# Tuning an antibody Fv against a bacterial PDZ domain-containing protein

The target is a PDZ domain-containing protein from an Acidobacteriota bacterium: MFHNLSRTIVVAALLAGAAAVHADDPKCSASARECEQRIRQMLSGRRFLGVTIEEQRPGGLVVKAITAKSPAERYGLKEGDRLIALNGRSLTQASAKEFKQILAGARADGKLWLIIWRRGAYRRVDAQLEPYTKEQIDKIIAAHLAESHTTTAGAQ

The starting binder is an antibody Fv: VH: EVQLVQSGAEVKKPGESLKISCQAFGYTFTDYFMEWIRQMPGQGLEWIGLIDPKLGFINYNENFKGQATLSADKSSSTAYLQWSSLKASDTAMYFCARGNGPDEFSGPNGYWGQGTMVTVSS VL: DVVMTQTPLSLPVTPGEPASISCTSGQSSVDSDEDTSLHWYLQKPGQSPKLLIYKVSNRFSGVPDRFSGSGSGTDFTLKISRVEAEDVGVYFCSQEKINSSTFGQGTKLEIK

Here is the predicted structure of the unmutated complex.
């Protein structure tokens, strides 16, 4: 049996995504309203793709998971896709760090032209980085408040 | 209708270079990979490589890296195969064939060019 | 390099009789059996190859239903239920691979 020295990394474009929002204190000292405002400001104008990437050894990237209601899902990336190239740049030996760097240099319009290997064939997937929707930001805020703030009925 | 039209037959000497063309009609050129395959006389098919005409992604058969060069001109809907330093063993019929596109179920090489015979002899 | 092995290499057939051609992949690194990118082509004399069957068992547009494909893993079969004179030519299997696509060496079908 061969061994696969893969690592799972959630990749979001342009410093955006869940990783940019830290909930490292179970009880945030700021009020719920202040935390909500900070999260909205932090996510405002940020763009994301919504994939979980597994690194391959000696290099390369496979889609491990697709975030529900994300650009990745909408534009047709799928679990199991091997990422071959992005906007003309090879990914066949890429690390997750290199992938993030290529995404950070993506076109101003957010377009991503991926070459993937899917189910025995090369395919092109035309995707786009998109800003968070209000609904997505609201869900992130709600999750943070539930995890980091104590809330009683009618409070906050 | 989808049609691939290749440049005409060529007679070459060993050491010369080759450039053959494949012009696409009847579909959006940049939506499909283009593939190149050769067939030596009386023999089977050898895959040379593929190109994405939109962004220039290329995957070569390892046996032909350094010899074959694929390119595409989006403005003329034309793919090219170049071959450096031809040998007599490069005598073959060279085909272009449309590769995969947006529809996973349309088949990989449903449309082929007519072929370009290249003869390499001293 | 992946080698595709076809058998037989020469197949003389009486018109109206069935024919069967086997293709074995030298490499079993497909993603899954149901997603195998194994294809069959017919090259009639003096013509370019034409797609018959894609992804093991799917007939390409315009291909008669007397042609069928089957198989999984590394072993695949093209069957012609009743051979007609127009079926003469060389049959190739092929498989797409991430590093290269490969073709079988061909089976020449002839009328006895």
């Amino acid at each position: 049996m061969f061994h696969n020295l893969s690592r799972t990394i959630v990749v979001a474009a342009l410093l955006a995504g869940a990783a940019a929002v830290h909930a490292d204190d179970p009880k945030c000292s700021a009020s719920a309203r202040e935390c909500e405002q900070r999260i909205r400001q932090m996510l405002s104008g940020r763009r994301f793709l919504g994939v979980t990437i597994e690194e391959q050894r000696p290099g390369g990237l496979v889609v491990k998971a697709i975030t529900a209601k994300s650009p990745a899902e909408r534009y047709g990336l799928k679990e199991g896709d091997r990422l071959i190239a992005l906007n003309g740049r090879s990914l066949t030996q890429a690390s997750a760090k290199e992938f993030k760097q290529i995404l950070a240099g993506a076109r101003a319009d957010g377009k991503l032209w991926l070459i993937i290997w899917r189910r025995g064939a090369y395919r092109r997937v035309d995707a786009q980085l998109e800003p968070y929707t209000k609904e997505q930001i609201d869900k992130i805020i709600a999750a943070h408040l539930a995890e980091s703030h104590t809330t009683t009925a009618g409070a906050q | 209708e989808v049609q691939l039209v290749q440049s005409g037959a060529e007679v070459k000497k060993p050491g010369e270079s080759l450039k053959i063309s494949c012009q696409a009609f009847g579909y959006t050129f940049t939506d499909y990979f283009m593939e190149w395959i050769r067939q030596m006389p009386g023999q089977g098919l050898e895959w040379i490589g593929l190109i994405d005409p939109k962004l220039g992604f290329i995957n070569y058969n390892e046996n032909f890296k350094g010899q074959a060069t694929l390119s595409a001109d989006k403005s003329s809907s034309t793919a090219y195969l170049q071959w450096s330093s031809l040998k007599a063993s490069d005598t073959a019929m060279y085909f272009c064939a449309r590769g995969n596109g947006p529809d996973e179920f349309s088949g990989p090489n449903g449309y082929w060019g007519q072929g370009t015979m290249v003869t390499v002899s001293s | 390099d992946v080698v595709m092995t076809q058998t037989p290499l020469s197949l003389p057939v009486t018109p109206g009789e069935p024919a069967s051609i086997s293709c074995t992949s030298g490499q079993s690194s497909v993603d899954s059996d149901e997603d195998t990118s194994l294809h069959w082509y017919l090259q009639k004399p003096g013509q370019s190859p034409k797609l018959l069957i894609y992804k093991v068992s799917n007939r390409f547009s315009g291909v008669p239903d007397r042609f069928s494909g089957s198989g999984s893993g590394t072993d695949f079969t093209l069957k012609i239920s009743r051979v007609e004179a127009e079926d003469v030519g060389v049959y190739f299997c092929s498989q797409e691979k991430i590093n290269s696509s490969t073709f079988g060496q061909g089976t020449k079908l002839e009328i006895k």

Binder residues carry the prefix H: (heavy chain) or L: (light chain), and residues without a prefix belong to the target. Numbering is sequential along each chain, not by an antibody scheme. Every structure and binding outcome here is computed, and none is measured.

The site centers on two target strands and the loop between them, from Trp113 to Asp126. Ile115, Trp117, Tyr122 and nearby Ile84 offer nonpolar surface, while Arg119, Arg123 and Arg124 supply positive charge. Each mutant is made from the best design so far, the incumbent, and compared with it.

Mutant 1. It seems from the prediction that the L:E96L, L:K97P variant binds the target far less strongly than the incumbent. Both original residues lie in CDR-L3 and only graze Trp117, with L:Glu96 also brushing Gly120 and Ala121. The mutant cannot be placed reliably on the target, which such light contacts hardly explain. Proline restricts the backbone and may distort the loop, but its effect cannot be separated from that of the leucine.

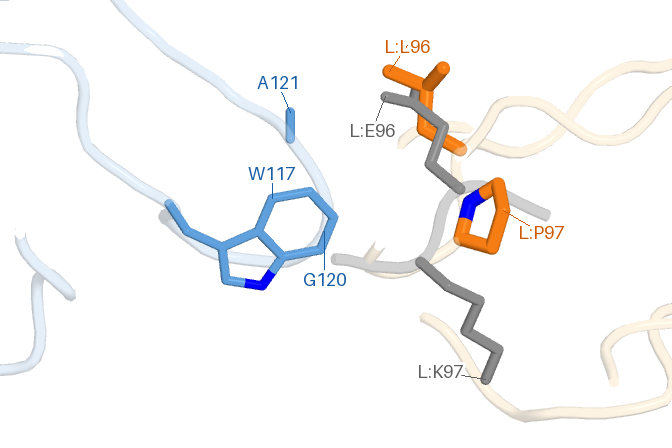
L:E96L and L:K97P near Trp117, Gly120 and Ala121, with old side chains in gray, new ones in orange and target residues in blue. Throughout, dashed lines are the polar contacts of just the one model drawn; the discussion ignores those that don't recur across predictions.

Mutant 2. After H:D52E, the binder is predicted to hold on to the target more tightly than the incumbent does. In CDR-H2, both aspartate and glutamate rest against Ile115 and form a salt bridge with Arg124. The partners are the same, so the extra methylene may simply let the carboxylate meet the arginine at a more comfortable distance or angle. H:D52E is carried forward.

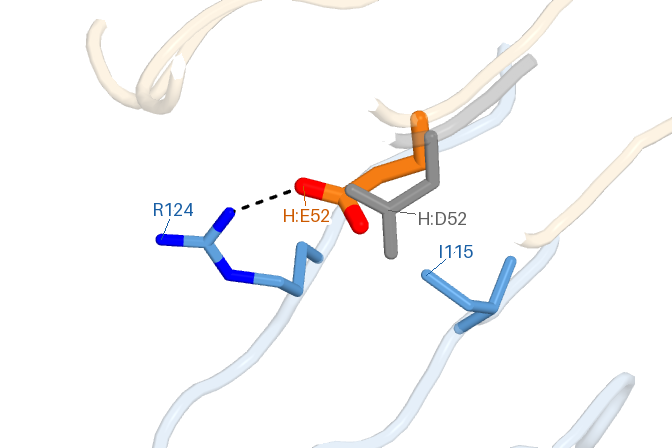
H:D52E beside Ile115 and Arg124.

Mutant 3. What is modeled in this case is H:F33S, and it appears to impair binding severely. H:Phe33, in CDR-H1, lies against Ile115, Tyr122 and Arg123, spanning both strands. Serine makes no lasting contact, and the Fv sits differently on the target. A small polar side chain presumably cannot replace the broad nonpolar face of the ring.

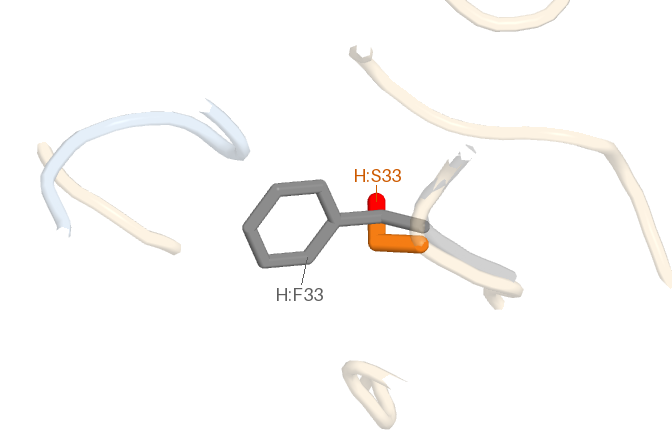
H:F33S, with the old binder superimposed on the new pose and no target residue near enough to draw.

Mutant 4. The H:F57W variant seems, in the model, to bind about as strongly as the incumbent. H:Phe57 in CDR-H2 covers Ile84, Ile115 and Tyr122. Tryptophan keeps these and reaches Ala85, while L:Ile98 gains packing against Tyr122. The patch evidently has room for a larger ring, but added contact need not bring added benefit, and phenylalanine stays.

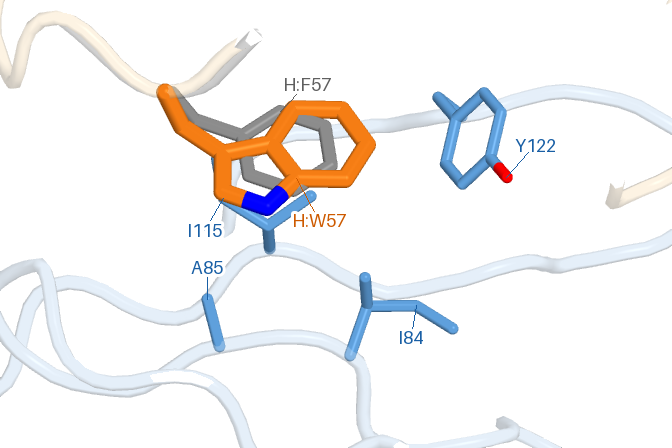
H:F57W with Ile84, Ala85, Ile115 and Tyr122.

Mutant 5. After H:F33Y and L:E96D, the binder is expected to hold the target much more loosely than the incumbent does. No dependable arrangement of the complex emerges. Tyrosine adds a hydroxyl to the ring that meets Ile115, Tyr122 and Arg123, where it may be crowded or lack a partner. Shortening L:Glu96, at the fringe of the interface, could also contribute.

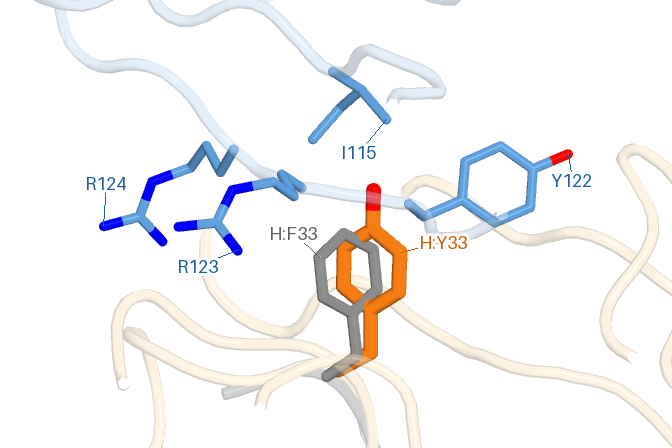
H:F33Y, with the mutant superimposed on the earlier pose, among Ile115, Tyr122, Arg123 and Arg124.

Mutant 6. Modeled here are H:N100D and L:F60D, which appear to impair binding. H:Asn100 in CDR-H3 hydrogen-bonds to the backbone of Tyr122, whereas the aspartate lies against Arg124 in a different pose. Aspartate lacks the amide's hydrogen-bond donor, and its charge may draw it toward the arginine. Position L:60, in CDR-L2, makes no consistent contact in either form, though an indirect effect is possible.

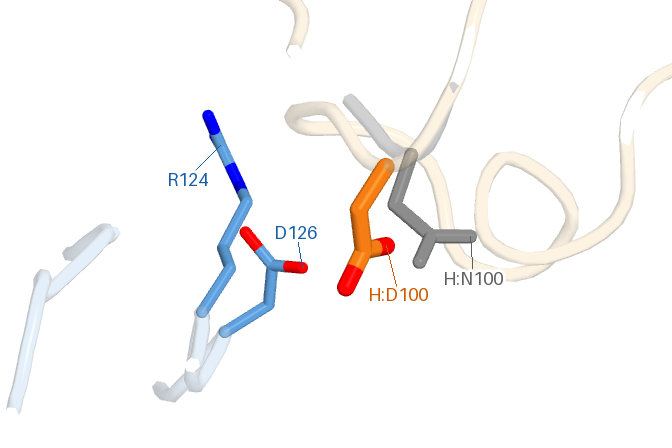
H:N100D near Arg124 and Asp126, with the old binder overlaid on the new pose.

Mutant 7. It seems that the H:D103E, L:I98L variant has far weaker predicted binding than the incumbent. L:Ile98 in CDR-L3 nestles against Ile84 and Trp117 and makes a backbone hydrogen bond to Tyr122. Leucine ends up by Arg118, Arg119 and Arg123 instead. In CDR-H3, position H:103 trades a faint contact with Arg123 for one with Asp126. Elsewhere, H:Lys54 leaves Trp113 and H:Glu104 loses a salt bridge with Lys78. The branching of the L:98 side chain may matter, but neither change is tested alone.

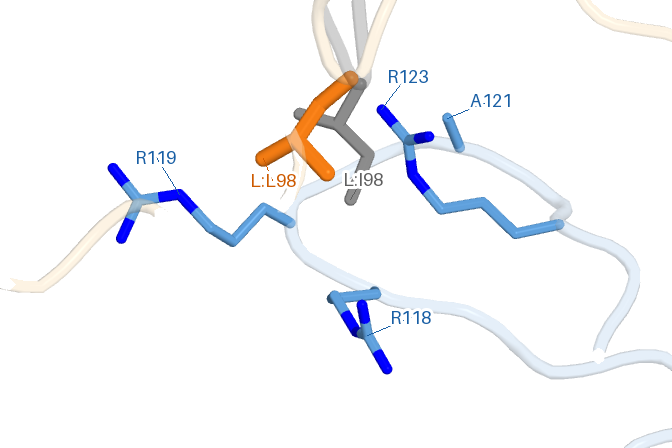
L:I98L near Arg118, Arg119, Ala121 and Arg123, with the old binder overlaid on the new pose.

Mutant 8. After H:F33L, the computed hold on the target is far looser than the incumbent's. Leucine keeps the position facing Ile115, Tyr122 and Arg123 hydrophobic, yet the Fv finds no convincing placement. Taken with the serine and tyrosine mutants, this suggests that the site needs the particular size and flat shape of a plain phenyl ring.

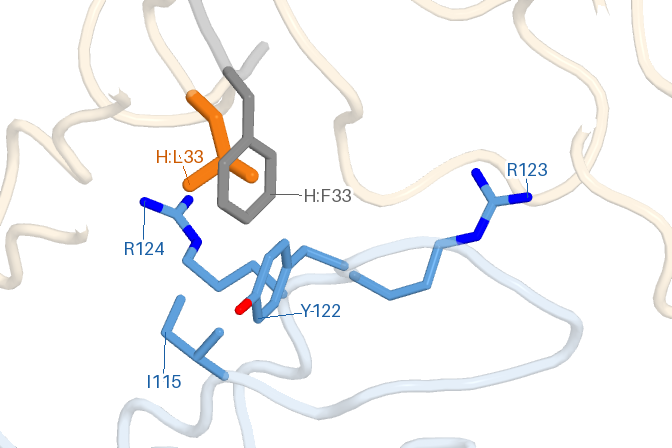
H:F33L with Ile115, Tyr122, Arg123 and Arg124.

Mutant 9. The change modeled is H:E104D, and it appears to weaken binding. In the incumbent, H:Glu104 of CDR-H3 forms salt bridges with Lys78 and Arg119 and leans on Arg123. Aspartate keeps no stable contact, and the pose changes. The charge is the same, so lost reach is the likely cause. As at H:52, the longer acid does better.

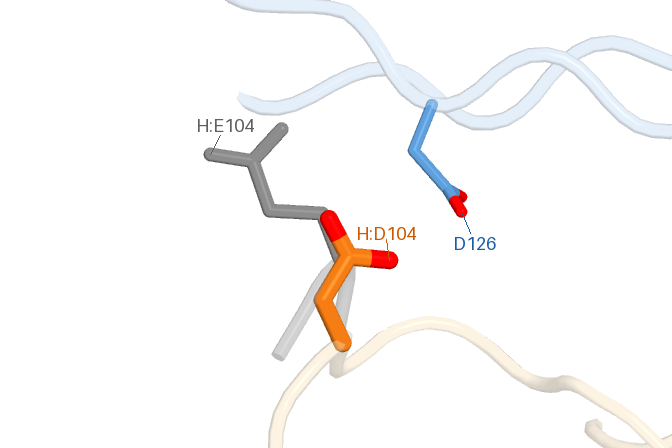
H:E104D and Asp126, with the old binder superimposed on the new pose.

Mutant 10. It seems from the model that the H:K54E, H:L55R variant binds more strongly than the incumbent. In CDR-H2, H:Lys54 touches Trp113 and Arg124, putting positive charge next to positive charge. Glutamate keeps the Arg124 contact without that repulsion. H:Arg55 preserves the leucine's packing against Trp113 and adds a salt bridge with Asp126, although it too sits near Arg124. Better charge matching plausibly outweighs the loss of contact between H:Phe33 and Ile115 and of the bridge between H:Glu104 and Lys78. Both changes are carried forward, with their separate contributions unknown.

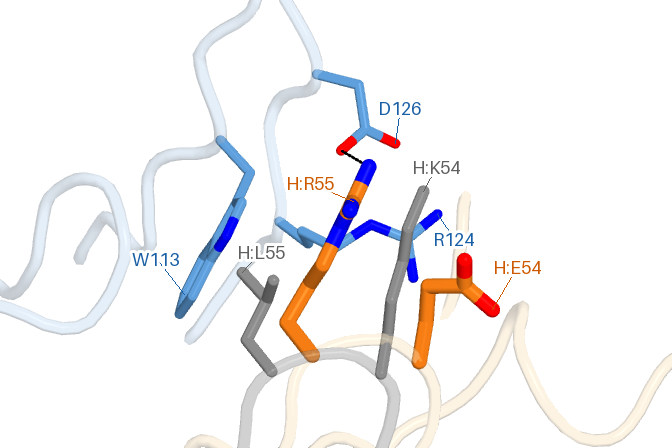
H:K54E and H:L55R with Trp113, Arg124 and Asp126.

Mutant 11. After L:S37Y, the binder is predicted to hold on about as tightly as the incumbent does. L:Ser37 in CDR-L1 sits against Gly120 in the target's loop, and tyrosine extends that contact to Arg119. H:Asn100 also settles against Ala121. This edge of the site seems to accept a large ring without rewarding it, so serine stays.

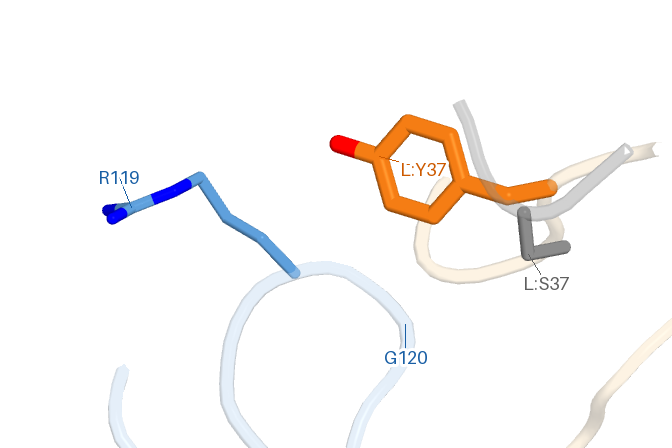
L:S37Y beside Arg119 and Gly120.

Mutant 12. What is modeled in this case is H:N100R with L:S37T, and the pair appears to impair binding greatly. In the incumbent, H:Asn100 only skims Ala121, Tyr122 and Arg123, and L:Ser37 meets Gly120. The mutant's placement is too uncertain to read contacts from. A long cation may fit poorly so near Arg123, although threonine's branch next to the backbone could also interfere at Gly120.

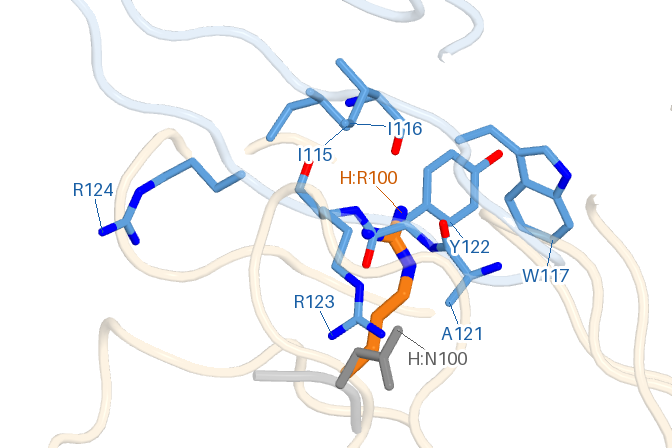
H:N100R, with the mutant overlaid on the earlier pose, among residues including Trp117, Ala121, Tyr122 and Arg123.

Mutant 13. The H:F57Y, H:G101R variant seems, by prediction, to bind much less strongly than the incumbent. H:Phe57 covers Ile84, Ala85, Ile115 and Tyr122, and the backbone of H:Gly101 in CDR-H3 hydrogen-bonds to Arg123. The mutant yields no trustworthy complex. Arginine may cost the loop a glycine-dependent shape while repelling Arg123, and tyrosine brings a hydroxyl to a largely nonpolar patch. Either could be responsible.

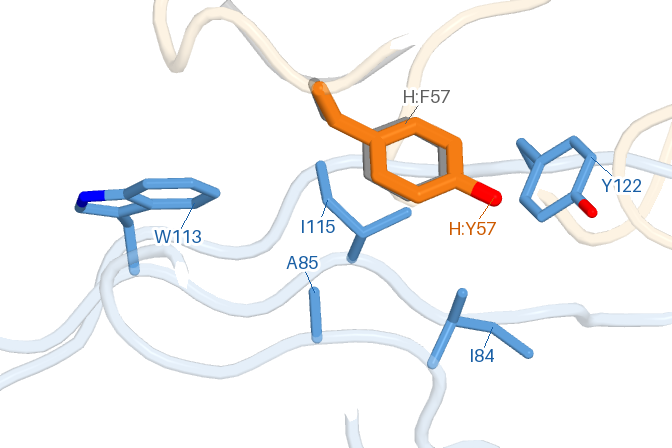
H:F57Y, with the mutant overlaid on the earlier pose, near Ile84, Ala85, Trp113, Ile115 and Tyr122.

Mutant 14. After H:F57L and L:I98L, the modeled grip is far looser than the incumbent's. H:Leu57 retains only Tyr122 from the patch that phenylalanine covers. L:Leu98 lies against Arg123, giving up Arg82, Ile84, Trp117 and the backbone bond to Tyr122. The Fv shifts, and H:Thr30 loses its backbone hydrogen bond to Arg124. Both mutants containing L:I98L fare badly, which casts suspicion on that change without isolating it.

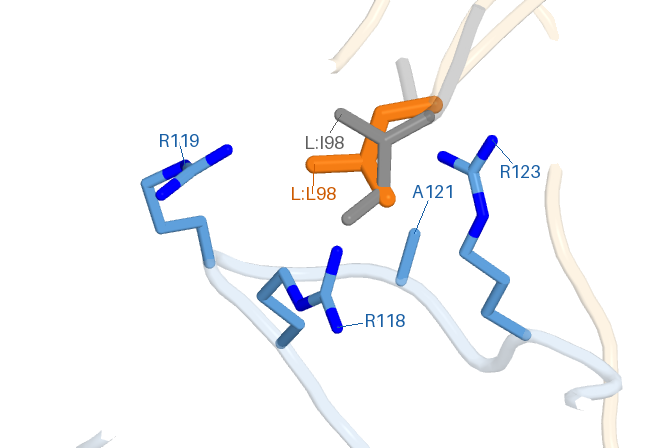
L:I98L with Arg118, Arg119, Ala121 and Arg123, the old binder superimposed on the new pose.

Mutant 15. Modeled together, H:L50M and H:N100Q appear to impair binding sharply. Methionine in CDR-H2 meets Tyr122 as leucine does, and glutamine rests on Ala121, which asparagine only brushes. H:Phe33 regains Ile115, while H:Glu54 loses Arg124. These modest differences do not explain so large a drop.

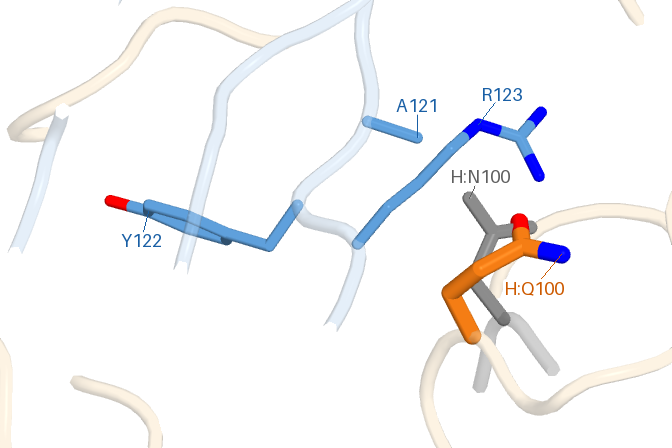
H:N100Q beside Ala121, Tyr122 and Arg123.

Mutant 16. It seems from the prediction that the H:F57W, L:I98P variant binds more strongly than the incumbent. H:Trp57 keeps Ile84, Ala85, Ile115 and Tyr122 and adds Trp113. L:Pro98 stays against Arg82 and Trp117 but gives up Ile84 and the backbone bond to Tyr122. Elsewhere, L:Asp31 gains packing and a hydrogen bond with Trp117, and H:Asn100 closes on Ala121. H:F57W alone is neutral in mutant 4, so the gain may come from proline shaping CDR-L3, from the pairing, or from tryptophan's altered neighbors in CDR-H2. Both changes are kept.

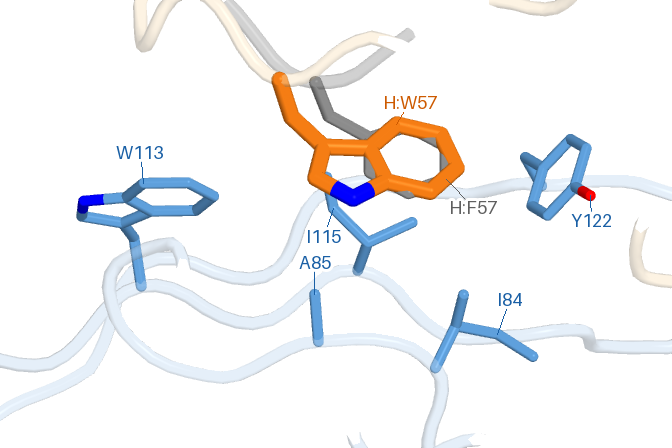
H:F57W with Ile84, Ala85, Trp113, Ile115 and Tyr122.

The best design overall is mutant 16, which carries H:D52E, H:K54E, H:L55R, H:F57W and L:I98P. Its interface is modeled with confidence, and it is predicted to bind far better than the starting Fv.

Its sequence is: VH: EVQLVQSGAEVKKPGESLKISCQAFGYTFTDYFMEWIRQMPGQGLEWIGLIEPERGWINYNENFKGQATLSADKSSSTAYLQWSSLKASDTAMYFCARGNGPDEFSGPNGYWGQGTMVTVSS VL: DVVMTQTPLSLPVTPGEPASISCTSGQSSVDSDEDTSLHWYLQKPGQSPKLLIYKVSNRFSGVPDRFSGSGSGTDFTLKISRVEAEDVGVYFCSQEKPNSSTFGQGTKLEIK

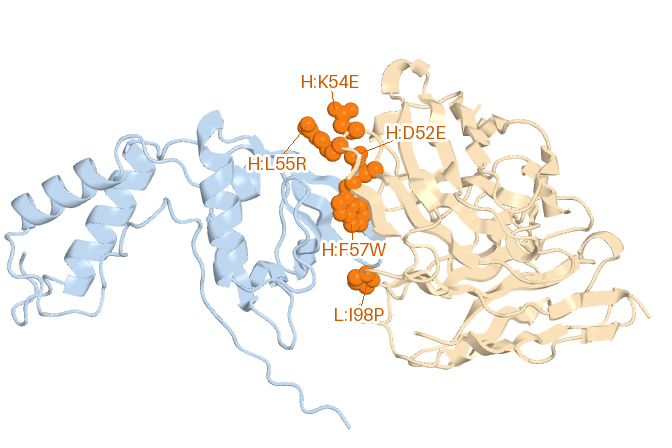
The whole final complex, with the target in pale blue, the binder in pale orange and side chains that differ from the start as orange spheres.

For this target, the predictions favor aromatic cover over the nonpolar face of the strands. Phenylalanine at H:33, against Tyr122 and Arg123, is the best-supported requirement. Phenylalanine or tryptophan suits H:57, over Ile84 and Ile115, and the best combination pairs tryptophan there with proline at L:98, against Arg82 and Trp117.

Around that core, they favor long charged side chains matched to their neighbors: glutamate at H:52 for Arg124, glutamate at H:104 for Arg119, and the H:Glu54 and H:Arg55 pair facing Arg124 and Asp126. Position L:37 accepts either serine or tyrosine.

They argue against replacing H:Phe33 or using aspartate at H:52 or H:104. With less certainty, because the changes come in pairs, they also disfavor leucine at L:98, leucine or tyrosine at H:57, and the replacements tried at H:Asn100, H:Gly101, L:Glu96 and L:Lys97. Keeping charge or hydrophobicity is no guarantee at this site, where predicted binding also depends on length and shape.